# Mutating a minibinder against guanylate kinase

The target was guanylate kinase from an Actinomycetota bacterium, possibly a single domain of the protein.

Target sequence: MSAKLVVLAGPSGVGKGTVVRELVRQKPQVFLSVSVTTRKPRPEESHDDHYIFLNEQEFENEVQKGNLLEHAQFAGYMYGTPRKPVEERIKNDQTVVLEIDLQGARQIKKSMPEAFLVLLKPPSIEELKRRLIERGTEKPEELELRLKVAMGELEAEKEFDAVVINEDVQSAVGQLITLLHLK

Starting minibinder, 67 residues: QLLTEDEKEDLFPLTVQAFLIENGLDNSALNFKKRTKLRDELLSKPFTSPKEFIKAAKEILEEARKQ

Structure prediction before any mutation:
Amino acid sequence: MSAKLVVLAGPSGVGKGTVVRELVRQKPQVFLSVSVTTRKPRPEESHDDHYIFLNEQEFENEVQKGNLLEHAQFAGYMYGTPRKPVEERIKNDQTVVLEIDLQGARQIKKSMPEAFLVLLKPPSIEELKRRLIERGTEKPEELELRLKVAMGELEAEKEFDAVVINEDVQSAVGQLITLLHLK
Amino acid sequence: QLLTEDEKEDLFPLTVQAFLIENGLDNSALNFKKRTKLRDELLSKPFTSPKEFIKAAKEILEEARKQ
């Protein structure tokens, strides 16, 4: 069975972006949806390659027009999935991957129940904590909040069709290729 | 001694996410206009610790949710 729409969710620090970029590198027939966001671009980020950057009013306009498949708040900013590119790729029988959070995944499941939902998990909570510390989460209260959010997201495992443990990027990508029946 | 604006800006979105999880709410519970207003209100106030900020933010979020 080939899934046309795939949702990859997982907590901050699990390595979701790295896994999805390597998946697309190995399987260029897969389309990775480019999210819209209200976050300011970082110096290393380019337009349409990482995100489509909107101000808050522009983002609200897209919501009101029904131009987003899902949208969610994350780290103080809004993120959303443009509807048109996703629908166009699905019509052309191309596999589409959405890299989104738990709240977005729930929206997709409700509106498109045929979507295949994958939860990317760390090998353990201790490993996730170590990765967050390495990324420079220096304040104990901030780390505690990040872990609480991550644990809440991992508790939603039953809402997903499959789980992939990210011990290393190549192993996680191999599991995804198998799960999605990619050639 | 006081939290900087940057420190408050980092703490606010995490506090919102934790609040939603603690109360079994999804992101639609607070639209981003209301969220932005609450963020700006908290950024304008002095706080001496992250714990103090988080407590104040959760109280304001709870009051906003009831409206």

The site on the target had two sides. One combined the strand residues Gln73, Phe74, Tyr77 and Met78, the turn at Ala75 and Gly76, and a loop bearing Arg39 and Arg42. The other ran from Lys139 into a helix that mixed charged residues (Glu141, Glu142, Arg146, Lys148) with hydrophobic ones (Leu145, Val149).

All structures and effects on binding described here came from computation, not from experiment. Each candidate carried one binder mutation and was compared with the parent sequence, meaning the best design up to that point. The starting design could not be placed on the target with confidence.

## Candidate 1: Pro13Ala

Pro13Ala, in the binder's first helix, was predicted to be beneficial. The binder now took up a defined position, with Ala13 resting against the target's Phe74 and Ala75. Proline lacks the backbone hydrogen that a regular helix needs, so alanine may have steadied the helix while remaining small enough to fit. This candidate became the parent sequence.

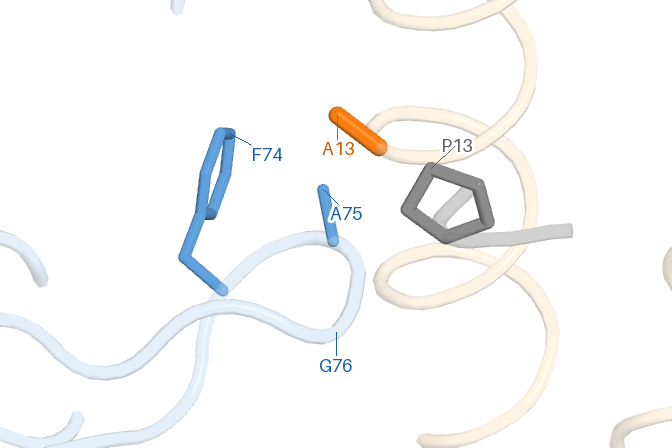
Pro13Ala, with the old side chain in gray, the new one in orange, and target residues Phe74, Ala75 and Gly76 in blue. Each close-up shows one of several predicted models, with close polar atoms joined by dashes; the discussion ignores those that don't recur across predictions.

## Candidate 2: Ala18Val

Ala18Val, also in helix 1, gave a better predicted binder. Alanine had only grazed the target's Leu145, Lys148 and Val149, whereas valine packed against Leu145 and Lys148. The added hydrophobic bulk probably filled space between the helices, outweighing packing lost at the binder's Phe12, Ala13 and Glu22. Val18 joined Ala13 in the parent sequence.

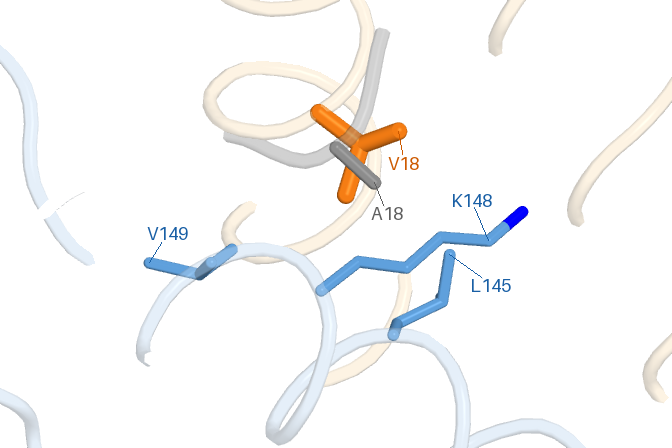
Ala18Val beside target residues Leu145, Lys148 and Val149.

## Candidate 3: Glu7Ile

With Glu7Ile, early in helix 1, the modelled interaction became weaker. Glutamate had lain against the target's Lys139 and formed a salt bridge with it, while isoleucine found no lasting partner. Loss of the charge pair was the likely cost, and the parent kept Glu7.

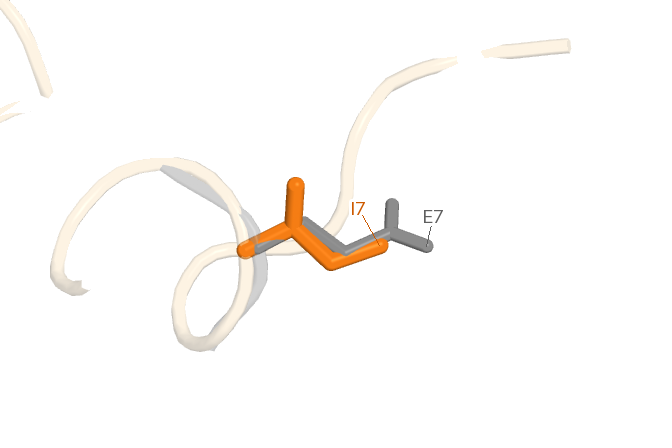
Glu7Ile, with the old binder laid onto the new pose and no target residue near enough to draw.

## Candidate 4: Pro50Lys

Pro50Lys, in helix 3, was predicted to be strongly deleterious and was discarded. Proline had packed against the target's Glu141. Lysine instead touched Lys139 and formed a salt bridge with Glu142. The binder's Glu22 gained packing on target Lys148, but its Glu7 lost the bridge to Lys139 and its Asn27 lost a hydrogen bond to target Gln103. The new charge pair apparently could not repay the disturbance around it.

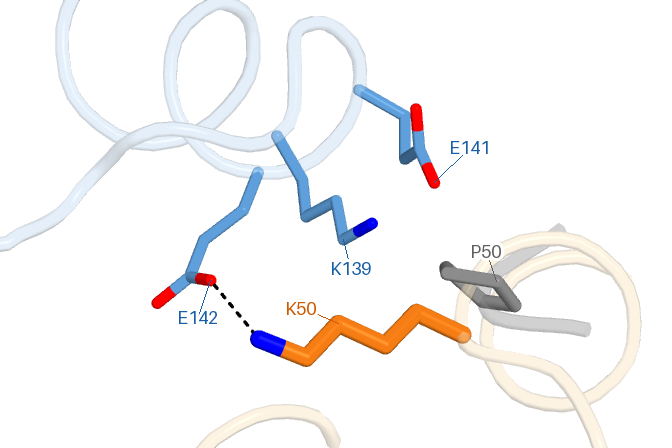
Pro50Lys with target residues Lys139, Glu141 and Glu142.

## Candidate 5: Asp10Tyr

Asp10Tyr, in helix 1, produced a poorer predicted binder. Aspartate had sat near the like charge of the target's Glu142. Tyrosine removed that pairing, packed against target Glu138 and Glu142, and hydrogen bonded to Glu138. Elsewhere, binder Ile21 gained contact with target Gly152, while Asn27 lost its bond to target Gln103. These mostly favorable-looking changes did not readily explain the result. Asp10 stayed.

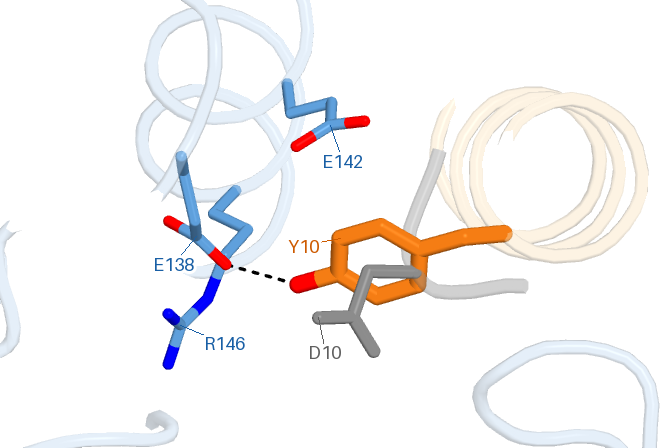
Asp10Tyr near target residues Glu138, Glu142 and Arg146.

## Candidate 6: Asn27Gln

Asn27Gln, in the loop after helix 1, was predicted to be neutral. Asparagine had touched the target's Ala72 and Gln73 and hydrogen bonded to Gln103. The longer glutamine bonded to the backbone of Gln73 and lay against Gln73 and Gln103. This looked like an even exchange, and the parent sequence was unchanged.

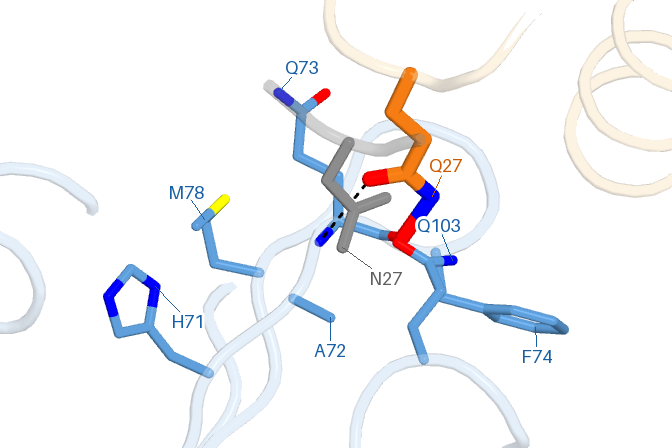
Asn27Gln among target residues including Ala72, Gln73, Phe74 and Gln103.

## Candidate 7: Glu7Arg

Glu7Arg reversed a charge in helix 1 and made the design much less likely to bind, by the model. Arginine gave up the target's Lys139 for a salt bridge with Glu142 and a hydrogen bond to the backbone of Thr137. The binder's Asp6 and Glu9 gained bridges to target Arg42, but contacts were lost at binder Leu14, Asn27 and Arg39, suggesting a shifted pose. As with isoleucine, removing the acidic partner of Lys139 appeared costly, and Glu7 was retained.

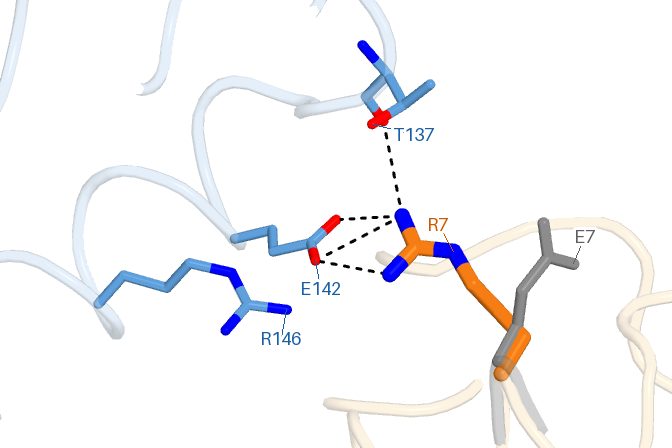
Glu7Arg, with the old binder laid onto the new pose, beside target residues Thr137, Glu142 and Arg146.

## Candidate 8: Asp26Gln

The loop mutation Asp26Gln left predicted binding about the same and was not adopted. Aspartate had only brushed the target's Gln103, and glutamine held no steady contact. Binder Lys51 also lost its packing on target Glu141, without evident penalty. Position 26 seemed to contribute little.

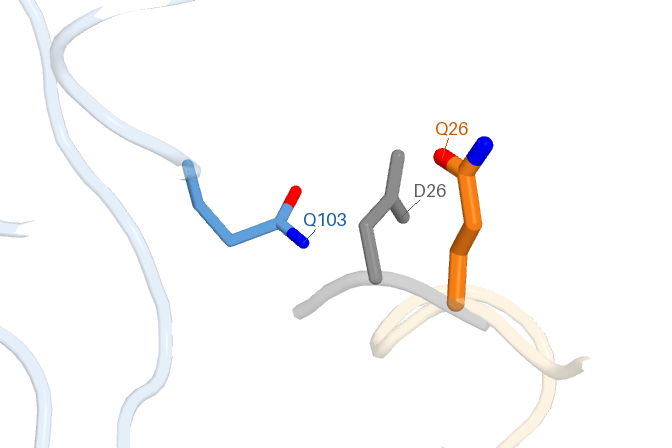
Asp26Gln and the target's Gln103.

## Candidate 9: Leu3Glu

Leu3Glu, in the binder's N-terminal loop, was neutral in the prediction. Leucine had made marginal contact with the target's Lys139. Glutamate formed no lasting interaction, although binder Leu2 now lay against that lysine. An opposite charge nearby does not guarantee a salt bridge, perhaps especially at a mobile chain end. The parent kept Leu3.

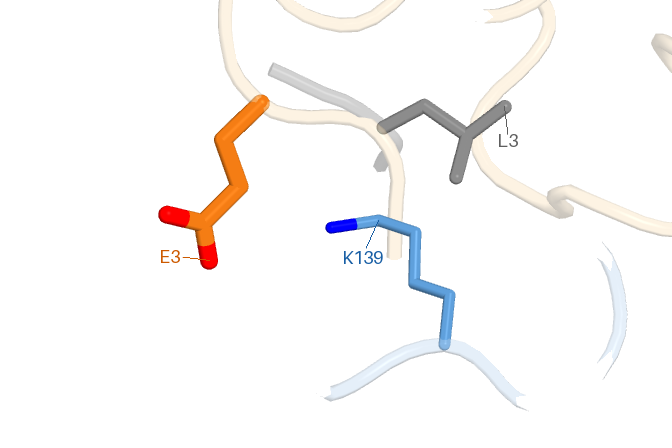
Leu3Glu and the target's Lys139.

## Candidate 10: Phe32Trp

After Phe32Trp, in helix 2, the modelled interaction was about as strong as before. Phenylalanine had packed against the target's Glu56 and Met78. Tryptophan kept these and reached Glu60, which also gained a salt bridge from binder Lys33. The broader contact brought no computed advantage, so the mutation was not carried forward.

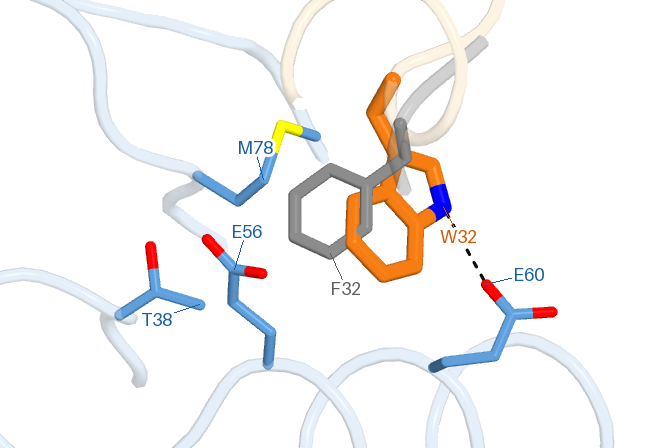
Phe32Trp with target residues Thr38, Glu56, Glu60 and Met78.

## Candidate 11: Glu22Lys

Glu22Lys, late in helix 1, gave a far poorer predicted binder. Glutamate had formed a salt bridge with the target's Lys148, and the mutation put a positive charge beside that lysine instead. The binder also lost the hydrogen bond from Asn27 to target Gln103 and the packing of Lys51 on target Glu141. Turning attraction into repulsion probably drove the decline, and Glu22 remained.

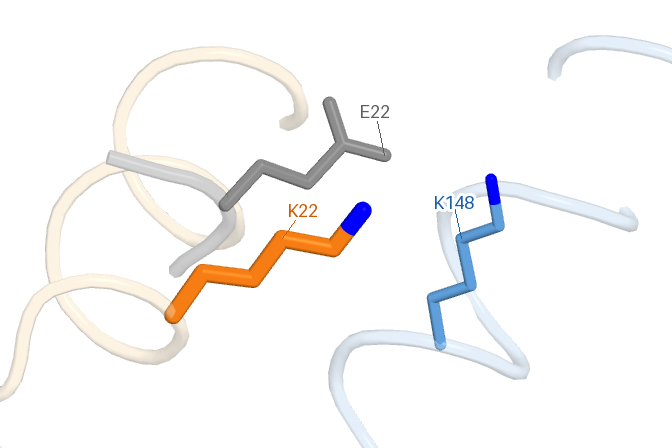
Glu22Lys beside the target's Lys148.

## Candidate 12: Leu14Ile

Leu14Ile, in the middle of helix 1, was predicted to be highly deleterious. Leucine had nestled against the target's Glu142, Leu145 and Arg146. With isoleucine, the binder could no longer be placed reliably. The two residues are isomers, but isoleucine branches next to the backbone and favors helices less, so shape may have mattered more than hydrophobicity alone. The mutation was rejected.

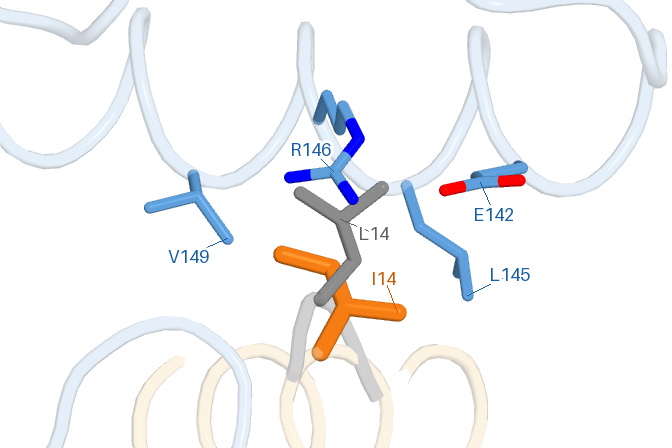
Leu14Ile with target residues Glu142, Leu145, Arg146 and Val149.

## Candidate 13: Phe32Glu

Phe32Glu left the design about as likely to bind, by the model. This helix 2 position lost its packing on the target's Glu56 and Met78, and binder Arg39 lost its salt bridge to Glu56. Since both tryptophan and glutamate were tolerated, aromatic packing here seemed dispensable in this parent, which nevertheless kept Phe32.

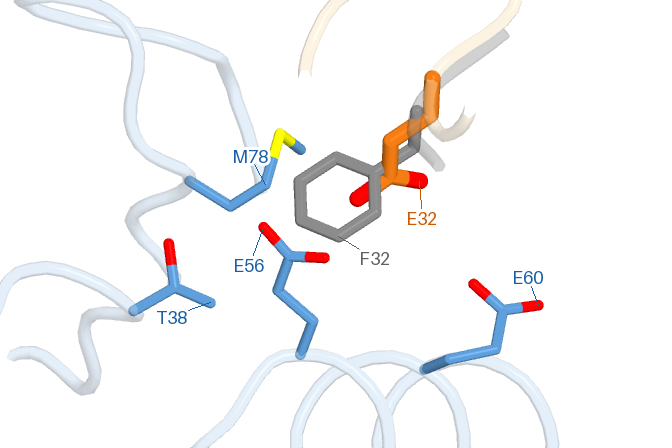
Phe32Glu with target residues Thr38, Glu56, Glu60 and Met78.

## Candidate 14: Arg35Gln

With Arg35Gln, in helix 2, the modelled interaction became much stronger. Arginine had simply leaned on the target's Gln73. Glutamine hydrogen bonded to Gln73 and to the backbone of Gly76, and packed against Ala75 and Gly76. A shorter, neutral amide can both donate and accept hydrogen bonds, which plausibly suited this turn.

Farther away, the binder's Asp6 and Glu9 gained salt bridges to target Arg42. Binder Asn27 lost its bond to target Gln103, and binder Phe32 and Arg39 let go of target Glu56. Some of the gain may therefore have come from the whole binder settling differently. Gln35 entered the parent sequence.

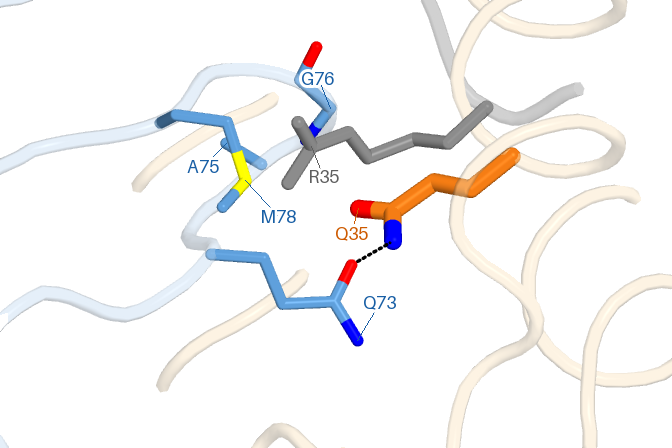
Arg35Gln with target residues Gln73, Ala75, Gly76 and Met78.

## Candidate 15: Glu9Asp

Glu9Asp, in helix 1, was predicted to be deleterious. Aspartate preserved glutamate's salt bridge to the target's Arg42 and hydrogen bond to Tyr77, and added packing on Tyr77. However, binder Leu3 lost its packing on target Lys139, as did binder Asn27 on target Gln73 and Phe74. Reaching the same partners with a shorter side chain may have pulled the binder out of position. Glu9 was kept.

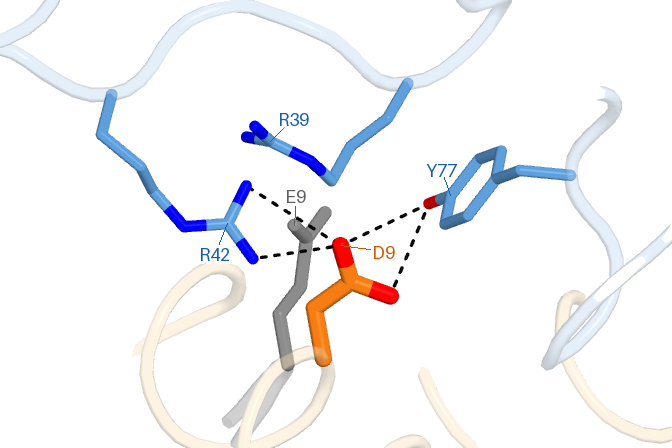
Glu9Asp with target residues Arg39, Arg42 and Tyr77.

## Candidate 16: Val16Leu

Val16Leu, in helix 1, yielded a poorer predicted binder and was set aside. Both side chains lay against the target's Phe74 and Ala75. With leucine, though, binder Ala13 and Leu3 lost contact with target Phe74 and Lys139 respectively, and the backbone of binder Asn27 lost its hydrogen bond to target Gln73. Binder Lys58 also approached the like charge of target Lys148. The larger residue may have pried neighboring contacts apart.

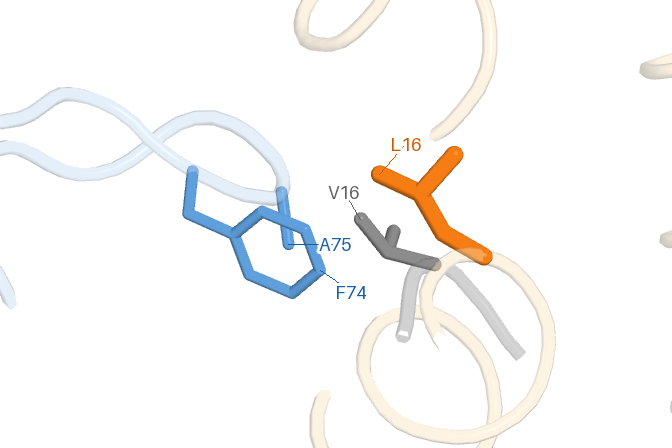
Val16Leu beside target residues Phe74 and Ala75.

## Candidate 17: Glu9Arg

Glu9Arg, in helix 1, made binding far less likely, by the model. The salt bridge to the target's Arg42 and hydrogen bond to Tyr77 disappeared, leaving arginine only skimming Glu56, Gly76 and Tyr77. Binder Asp6 also parted from Arg42, and a restored bridge from binder Arg39 to target Glu56 did not compensate. Taken with the aspartate result, this suggested that both charge and length mattered, and Glu9 stayed.

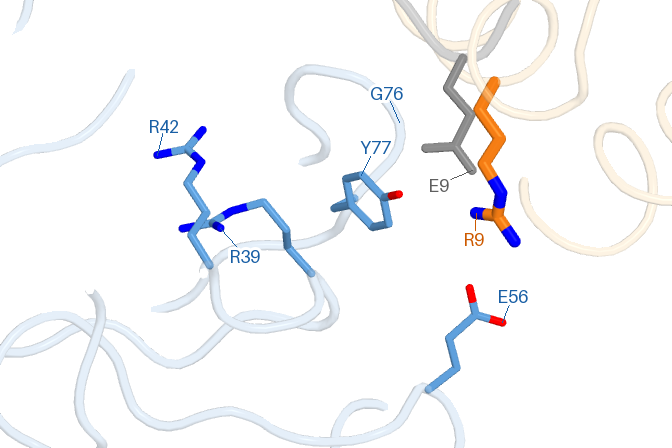
Glu9Arg with target residues Arg39, Arg42, Glu56, Gly76 and Tyr77.

## Candidate 18: Glu22Asn

Glu22Asn, in helix 1, weakened the modelled interaction and was not kept. The salt bridge to the target's Lys148 vanished, and asparagine made no steady contact in its place. The penalty was smaller than for lysine, consistent with losing an attraction without adding a repulsion.

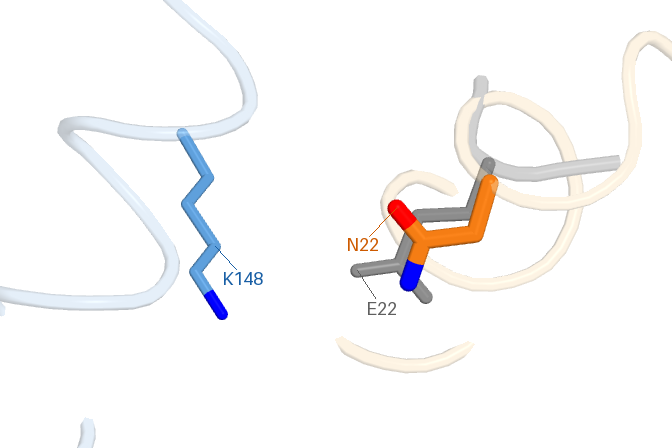
Glu22Asn and the target's Lys148.

## The final design

The best design was candidate 14, which combined Pro13Ala, Ala18Val and Arg35Gln. It was a far better predicted binder than the starting design, and its interface was modelled with confidence.

Final sequence: QLLTEDEKEDLFALTVQVFLIENGLDNSALNFKKQTKLRDELLSKPFTSPKEFIKAAKEILEEARKQ

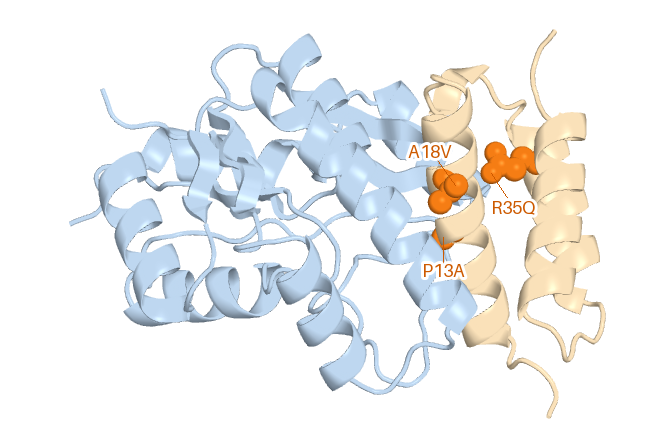
The final complex, with the target in pale blue, the binder in pale orange, and the side chains from Pro13Ala, Ala18Val and Arg35Gln as orange spheres.

## What this target wants from a binder

The predictions favored a first helix with closely fitted hydrophobic side chains. The binder's Ala13 and Val16 met the target around Phe74, while its Leu14 and Val18 met the helix around Leu145. Proline at 13, isoleucine at 14, leucine at 16 and alanine at 18 all fared worse.

Around this core, the model preferred glutamate at binder positions 7, 9 and 22, facing the target's Lys139, Arg42 and Lys148 respectively. Charge reversal at any of them carried a large predicted penalty, and the neutral or shorter replacements tried were also unfavorable.

In helix 2, the predictions favored glutamine over arginine at position 35, where the amide bonded to the target's Gln73 and Gly76. Binder positions 3, 26, 27 and 32 tolerated the mutations tried, although all were tested before Gln35 was introduced. Tyrosine at 10 and lysine at 50 were disfavored despite their new contacts, so the predictions argued against adding a local interaction at the expense of the surrounding fit.